Interviewer: What is the starting design, and how does it sit?

The target, a DUF1579 domain-containing protein from Nocardia: MAAQLVELGVLVGTWEVNSPQFPGPPGRTVVEWLADGAYLLLRDTVPEPGPSGTWVIGADDDEQGLTVLHHDERGVSRVYRSAFGGGHWRVWRDAPGFSQRFTATLDETGTTLRGAWETSADGARWEHDFDLIYRRIG

The starting 92-residue minibinder: MPRKYKRVTVVLRAKYDEELGGVKGELLSISDEKLRPYVKHIVAKRLGPNVDEYIRIRVNQLKERFASRNPEVKVEGDDLDARVTITFKILE

A model of the two together, with the target as the first chain:
């Protein structure tokens, strides 16, 4: 198991998720190991109109990083790259016209993960999209 | 099981602001008020270099947010001040 994937296992558990840009009831993310620790699964349940979905995260043999397989209720299927270390989580996708990146920091107690999504139309200039604040509840 | 689509119409104004040296956006109306925070949040952000660029970027961002493939776009006005009507087909 790649070291980054093992370290990301610190996220295993249940989280309540809020976004200041999308007020309303909180969402939930459940993080668990799959296939005897080969992958992490994140299940998001979000209130309407947000789409519920899943991430399956595994180690990248060739790039020494992580790959995220994203699927959601909108029928969206996307592949992101990811890196994790020292409580800092990065997830990104380079796509013509609509690049995305997520950066987040886990606090020292492992109970609050504060992150933000950004987008770029040209891969060079980045614009804040929205924040996500995860609070561990189990 | 087949999913139903609904139509959501967004009207925005894109206006060049000389003091900012870029475009300022404003959400004028939306046909589904539950989606207002998602749309207003994107429309109100950052200024592009010109009205056409602003429209292209924001329509693409909204299209991606809603997972809508071929939004209908109507632009009225000019390259300094335009009213944009966008209709998305969105899974319910």
């Amino acid at each position: 198991m790649a070291a980054q994937l093992v370290e990301l296992g610190v996220l295993v558990g249940t989280w309540e998720v809020n976004s200041p840009q999308f007020p309303g009831p909180p969402g939930r993310t459940v993080v668990e190991w799959l296939a005897d620790g080969a992958y992490l699964l994140l299940r998001d349940t979000v209130p309407e109109p947000g789409p519920s979905g899943t991430w399956v995260i595994g180690a990248d043999d060739d790039e020494q990083g992580l790959t995220v397989l994203h699927h959601d209720e909108r029928g969206v299927s996307r592949v992101y790259r990811s890196a994790f270390g020292g409580g800092h989580w990065r997830v990104w996708r380079d796509a013509p016209g609509f690049s995305q990146r997520f950066t987040a920091t886990l606090d020292e107690t492992g109970t609050t993960l504060r992150g933000a999504w950004e987008t770029s139309a040209d891969g060079a200039r980045w614009e804040h999209d929205f924040d996500l604040i995860y609070r561990r509840i189990g | 099981m087949p999913r139903k689509y609904k139509r959501v119409t967004v009207v925005l104004r894109a206006k060049y602001d000389e003091e900012l040296g870029g475009v300022k956006g404003e959400l004028l109306s939306i046909s589904d008020e539950k989606l207002r925070p998602y749309v207003k949040h994107i429309v109100a952000k950052r200024l592009g270099p010109n009205v056409d660029e602003y429209i292209r970027i924001r329509v693409n961002q909204l299209k991606e947010r809603f997972a809508s493939r071929n939004p209908e776009v109507k632009v009225e006005g000019d390259d300094l001040d335009a009213r944009v009507t966008i209709t998305f087909k969105i899974l319910e």

Designer: Structures and outcomes here are all predicted, with no binding measurements behind them. The binder's first helix lies against target Phe22 and Pro49. Its second meets target Phe98 and the charged Arg78, Glu127 and Asp129, while residues near both ends reach target Glu73 and Arg74. This design is our first reference, the best so far, on which each step builds.

Interviewer: Take binder glutamate 64 to arginine. What does it do?

Designer: Glu64 forms a salt bridge with target Arg78, lies against Phe98 and hydrogen-bonds through its backbone to Arg74. The variant ranks far lower. No reliable binding pose emerges, probably because a positive charge now faces Arg78.

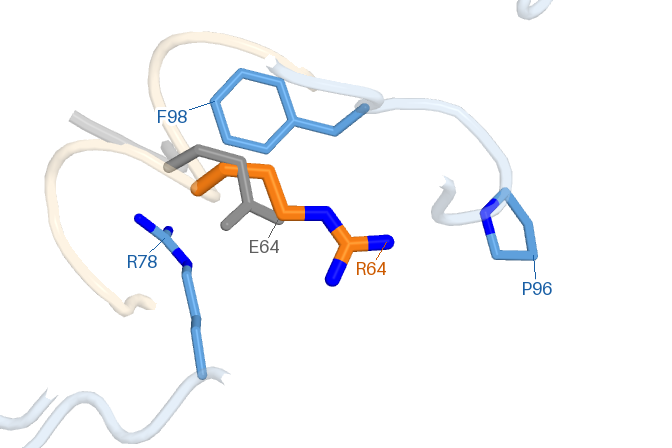
Glutamate 64 to arginine near target Arg78 and Phe98, with the old side chain gray, the new one orange and target residues blue. Each close-up shows one of several predicted models, with close polar atoms joined by dashes; the discussion ignores those that don't recur across predictions.

Interviewer: What about arginine 58 to asparagine, arginine 65 to valine and serine 68 to alanine?

Designer: Arg58 pairs with target Glu127. Arg65 pairs with target Asp129, its backbone bonding to Arg74, and Ser68 has no lasting contact. Predicted binding is sharply reduced, and the placement becomes uncertain. Removing positive charge opposite an acidic patch is a plausible cause, though no change is isolated.

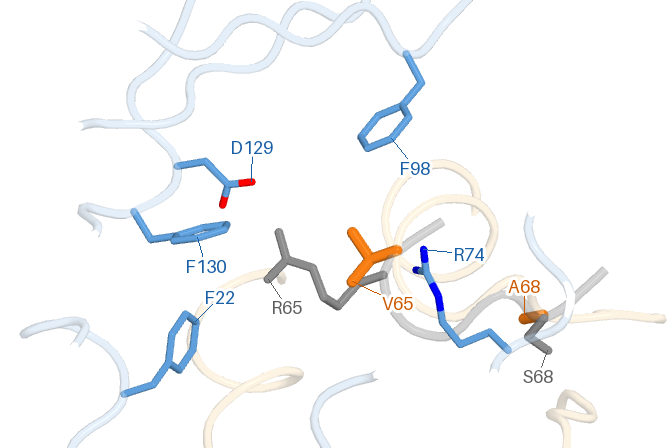
Arginine 65 to valine and serine 68 to alanine, with target Arg74, Phe98 and Asp129.

Interviewer: And leucine 35 to histidine, tyrosine 38 to leucine and glutamine 61 to phenylalanine?

Designer: Leu35 and Tyr38 rest on target Pro49, Tyr38 also on Phe22, while Gln61 hydrogen-bonds to target Thr119 and Glu127. This combination underperforms badly in silico, with no dependable pose. Disturbed nonpolar packing along the first helix may contribute.

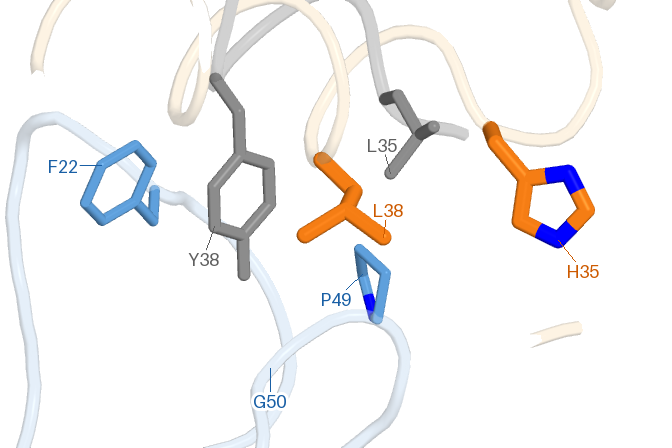
Tyrosine 38 to leucine and leucine 35 to histidine, overlaid on the reference pose by target Phe22 and Pro49.

Interviewer: How do tyrosine 38 to glutamine, arginine 46 to glutamine and glutamine 61 to glutamate fare?

Designer: Tyr38 and Gln61 make the contacts just described, and the loop residue Arg46 grazes target Glu127. The modelled interaction gets much weaker, leaving the pose unresolved. Losing the aromatic ring could hurt, as could putting an acid beside Glu127.

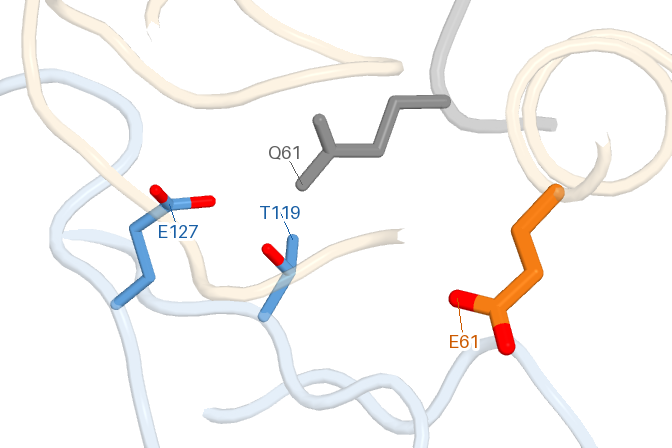
Glutamine 61 to glutamate, overlaid on the reference pose by target Thr119 and Glu127.

Interviewer: What happens with glutamate 53 to methionine?

Designer: Glu53, in the second helix, only brushes target Arg125. The change is expected to reduce affinity greatly, and no convincing complex forms. So faint a contact does not explain that.

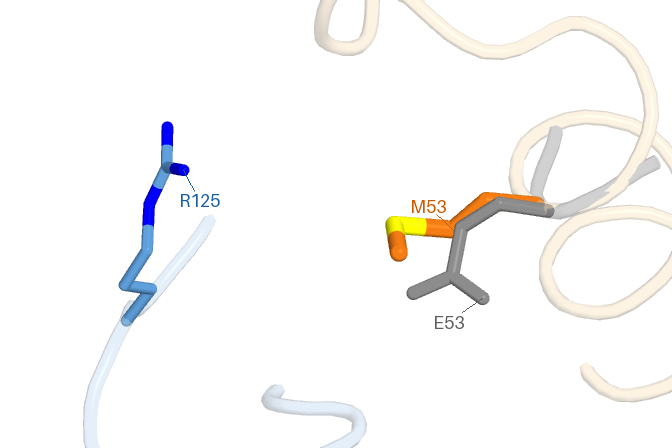
Glutamate 53 to methionine beside target Arg125.

Interviewer: And isoleucine 57 to arginine?

Designer: Ile57 sits against target Ala121. With arginine the design ranks far lower and has no trustworthy pose. A long, charged side chain probably suits that small nonpolar spot poorly.

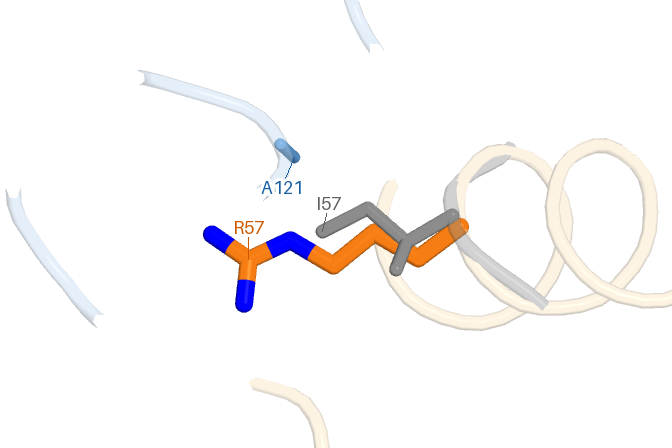
Isoleucine 57 to arginine beside target Ala121.

Interviewer: What does lysine 45 to serine do?

Designer: From its loop, Lys45 lies along target Glu127, hydrogen-bonds to the backbone of His128 and Asp129, and forms a salt bridge with Asp129. Predicted binding is reduced. Serine merely skims Glu127, apparently lacking the reach and charge for the rest. Binder Tyr38 gains packing and a hydrogen bond at target Gly50, but that does not compensate.

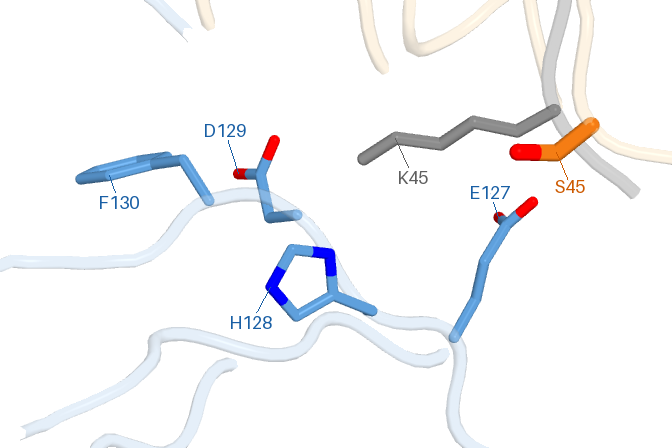
Lysine 45 to serine, with target Glu127, His128 and Asp129.

Interviewer: Consider leucine 20 to glutamate, proline 37 to isoleucine and leucine 91 to proline.

Designer: Leu20 has no regular target contact, Pro37 hardly reaches target Phe22, and Leu91 leans on target Arg74. The variant outperforms the reference in silico and replaces it, carrying all three changes forward. Ile37 now packs against Phe22, Glu20 stays off the interface, and Pro91 only grazes Arg74. Binder His41 also stops packing against target Asp129. Better coverage of Phe22 may be the benefit, but the credit cannot be assigned.

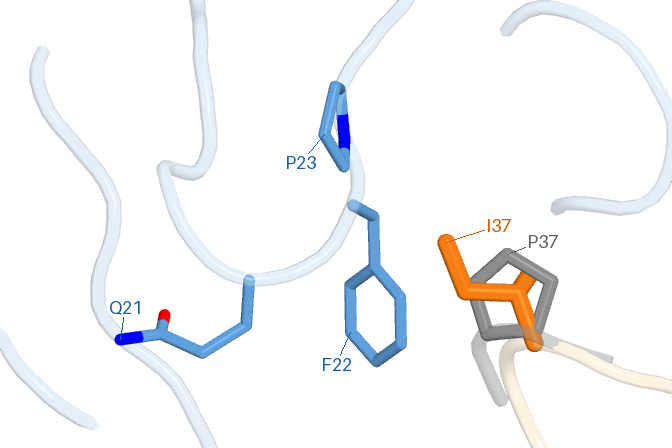
Proline 37 to isoleucine, with target Gln21, Phe22 and Pro23.

Interviewer: How about histidine 41 to tyrosine?

Designer: His41, in the first helix, touches target Gln21 and Phe22 and hydrogen-bonds to the Asp129 backbone. Predicted binding is essentially unchanged, so histidine stays. Tyrosine keeps only the Gln21 contact, while binder Lys34 gains a salt bridge with target Glu48, perhaps offsetting the losses.

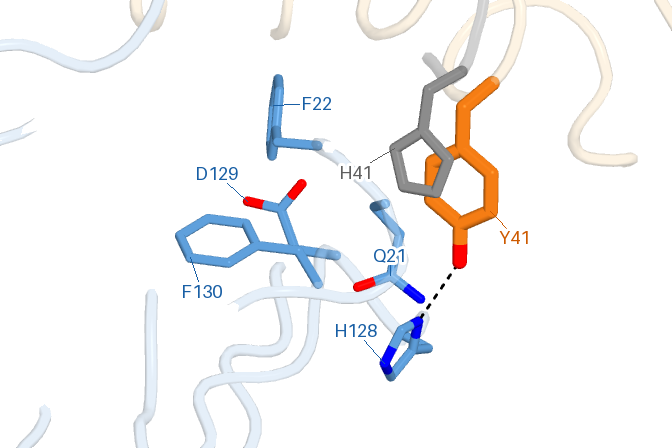
Histidine 41 to tyrosine, with target Gln21, Phe22 and Asp129.

Interviewer: And leucine 12 to tyrosine, glutamine 61 to histidine and arginine 65 to lysine?

Designer: Leu12, in the first strand, has no persistent target contact. Gln61 here rests on target Phe98 besides bonding to Thr119 and Glu127, and Arg65 still engages Asp129 and Arg74. The modelled interaction gets far weaker, with no reliable placement. Lysine preserves the charge, so arginine's shape may matter, but either other change could be responsible.

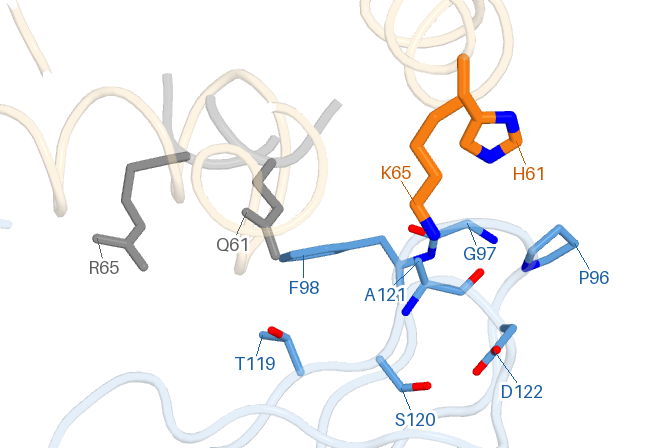
Glutamine 61 to histidine and arginine 65 to lysine, overlaid on the reference pose with target Phe98 and Thr119.

Interviewer: What about isoleucine 37 to lysine, arginine 46 to histidine and arginine 65 to valine?

Designer: Ile37 covers target Phe22, Arg46 brushes Glu127, and Arg65 pairs with Asp129. Together the changes are expected to reduce affinity severely, and the pose is uncertain. Every variant replacing Arg65 has fallen, which suggests it matters, although it never changes alone.

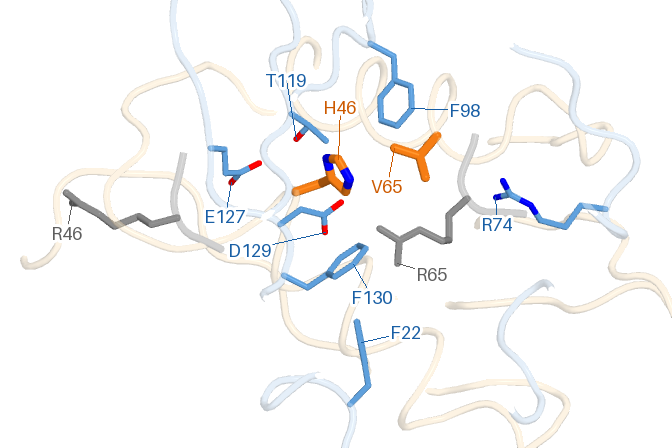
Arginine 65 to valine and arginine 46 to histidine, overlaid on the reference pose with target Glu127 and Asp129.

Interviewer: Does phenylalanine 66 to leucine have an effect?

Designer: Phe66, in the second helix, makes no sustained target contact. Predicted binding is improved, and this becomes the reference. Leucine does not engage the target either, but binder Lys34 pairs with target Glu48 and binder Pro91 settles against target Arg74. The effect is presumably indirect, perhaps through the binder's own packing.

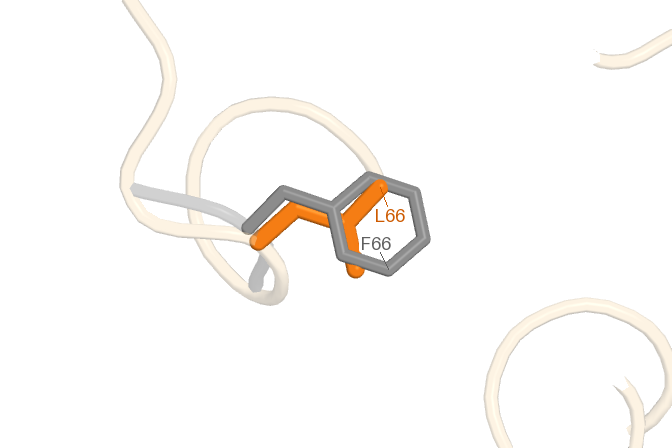
Phenylalanine 66 to leucine, with no target residue near enough to draw.

Interviewer: What does glutamine 61 to phenylalanine do alone?

Designer: Gln61 still contacts target Phe98, Thr119 and Glu127. The variant ranks about level, and glutamine is retained. The ring spreads over target Phe98, Thr119, Ser120 and Ala121, while binder Lys45 loses its salt bridge to target Asp129. Packing seems able to replace the hydrogen bonds, which points to the first-helix changes in the earlier combination, though the reference has since changed.

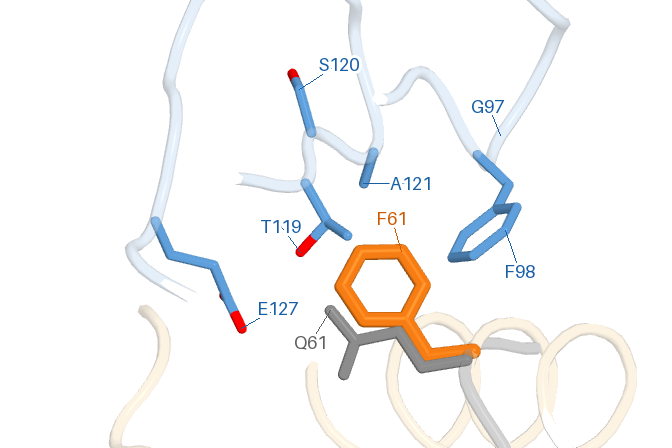
Glutamine 61 to phenylalanine, with target Phe98, Thr119, Ser120 and Ala121.

Interviewer: And arginine 58 to glutamate?

Designer: Arg58 forms a salt bridge with target Glu127. The reversal underperforms heavily in silico and yields no credible pose. Attraction probably turns into repulsion, consistent with the earlier drop when asparagine was here among other changes.

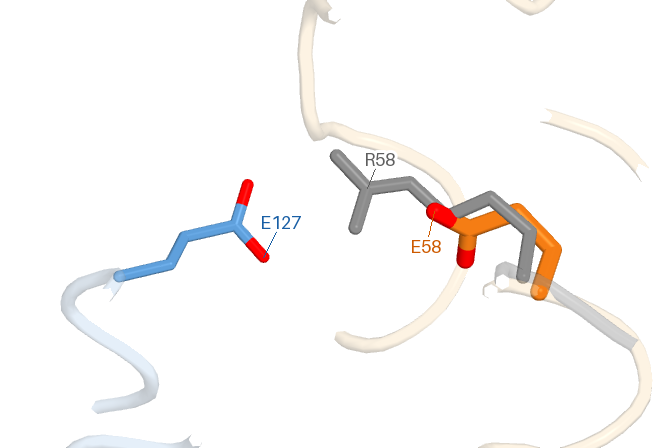
Arginine 58 to glutamate, overlaid on the reference pose by target Glu127.

Interviewer: Now take glutamate 53 to alanine, isoleucine 57 to alanine and glutamine 61 to methionine.

Designer: Glu53 has no steady contact in this reference, Ile57 meets target Ala121, and Gln61 meets target Phe98, Thr119 and Glu127. The design ranks far lower. Neither alanine holds a contact, and Met61 only skims target Thr119, Glu127 and Asp129. Losing packing and hydrogen bonds together may explain it, though replacing Glu53 was also costly before.

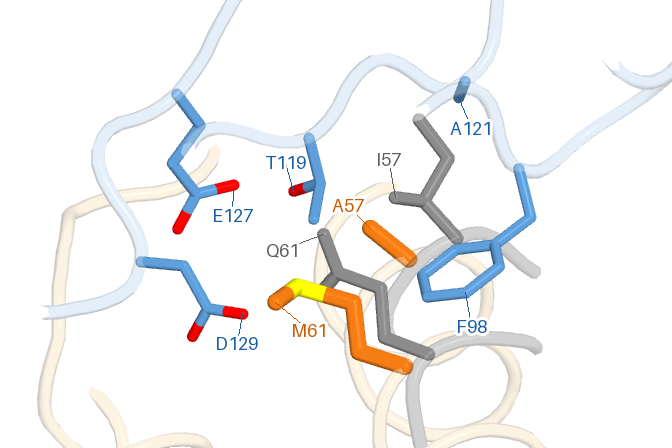
Glutamine 61 to methionine and isoleucine 57 to alanine, with target Phe98, Thr119, Ala121 and Glu127.

Interviewer: What about arginine 3 to leucine?

Designer: Arg3 hydrogen-bonds to the backbone of target Glu73 and lies against Arg74. The modelled interaction stays much the same, and the change is not kept. Leucine lightly touches target Glu73, Arg74 and Gly75, and binder Gln61 slips off target Phe98. Arg3's contacts appear dispensable.

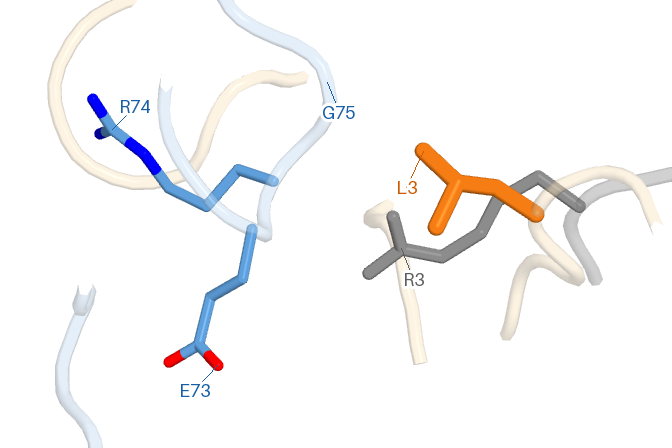
Arginine 3 to leucine, with target Glu73, Arg74 and Gly75.

Interviewer: And lysine 34 to arginine?

Designer: Lys34, in the first helix, pairs with target Glu48. Predicted binding is effectively unchanged, so lysine remains. Arginine makes the same salt bridge, suggesting either positive side chain serves.

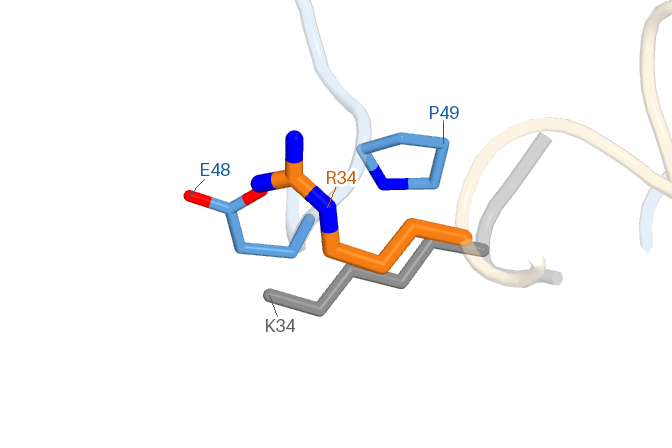
Lysine 34 to arginine, with target Glu48 and Pro49.

Interviewer: Which design comes out best overall?

Designer: The one carrying leucine 20 to glutamate, proline 37 to isoleucine, phenylalanine 66 to leucine and leucine 91 to proline. It ranks far higher than the start, with a confidently predicted interface.

Its sequence: MPRKYKRVTVVLRAKYDEEEGGVKGELLSISDEKLRIYVKHIVAKRLGPNVDEYIRIRVNQLKERLASRNPEVKVEGDDLDARVTITFKIPE

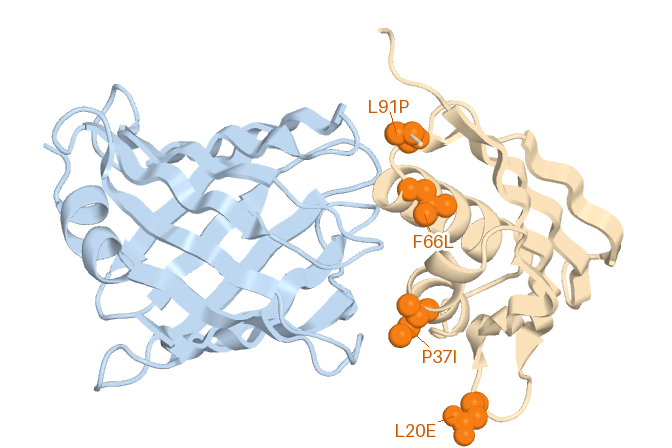
The final complex, with the target pale blue, the binder pale orange and side chains that differ from the start as orange spheres.

Interviewer: So what does this target want from a binder?

Designer: The predictions favor matched charges: binder Arg58 and Lys45 facing target Glu127 and Asp129, and binder Glu64 facing target Arg78. Binder Ile57 supplies nonpolar packing against target Ala121. On evidence from combined changes, they also favor binder Arg65 at target Asp129, and binder Ile37 and Tyr38 over target Phe22, with the tyrosine reaching Pro49.

Binder position 61 accepts glutamine or phenylalanine, and positions 3, 34 and 41 tolerate the alternatives tried. Away from the main contacts, the predictions favor leucine at 66 and keeping Glu53, for unclear reasons. They disfavor reversing the charge at 58 or 64, shortening Lys45 to serine, and putting arginine at 57.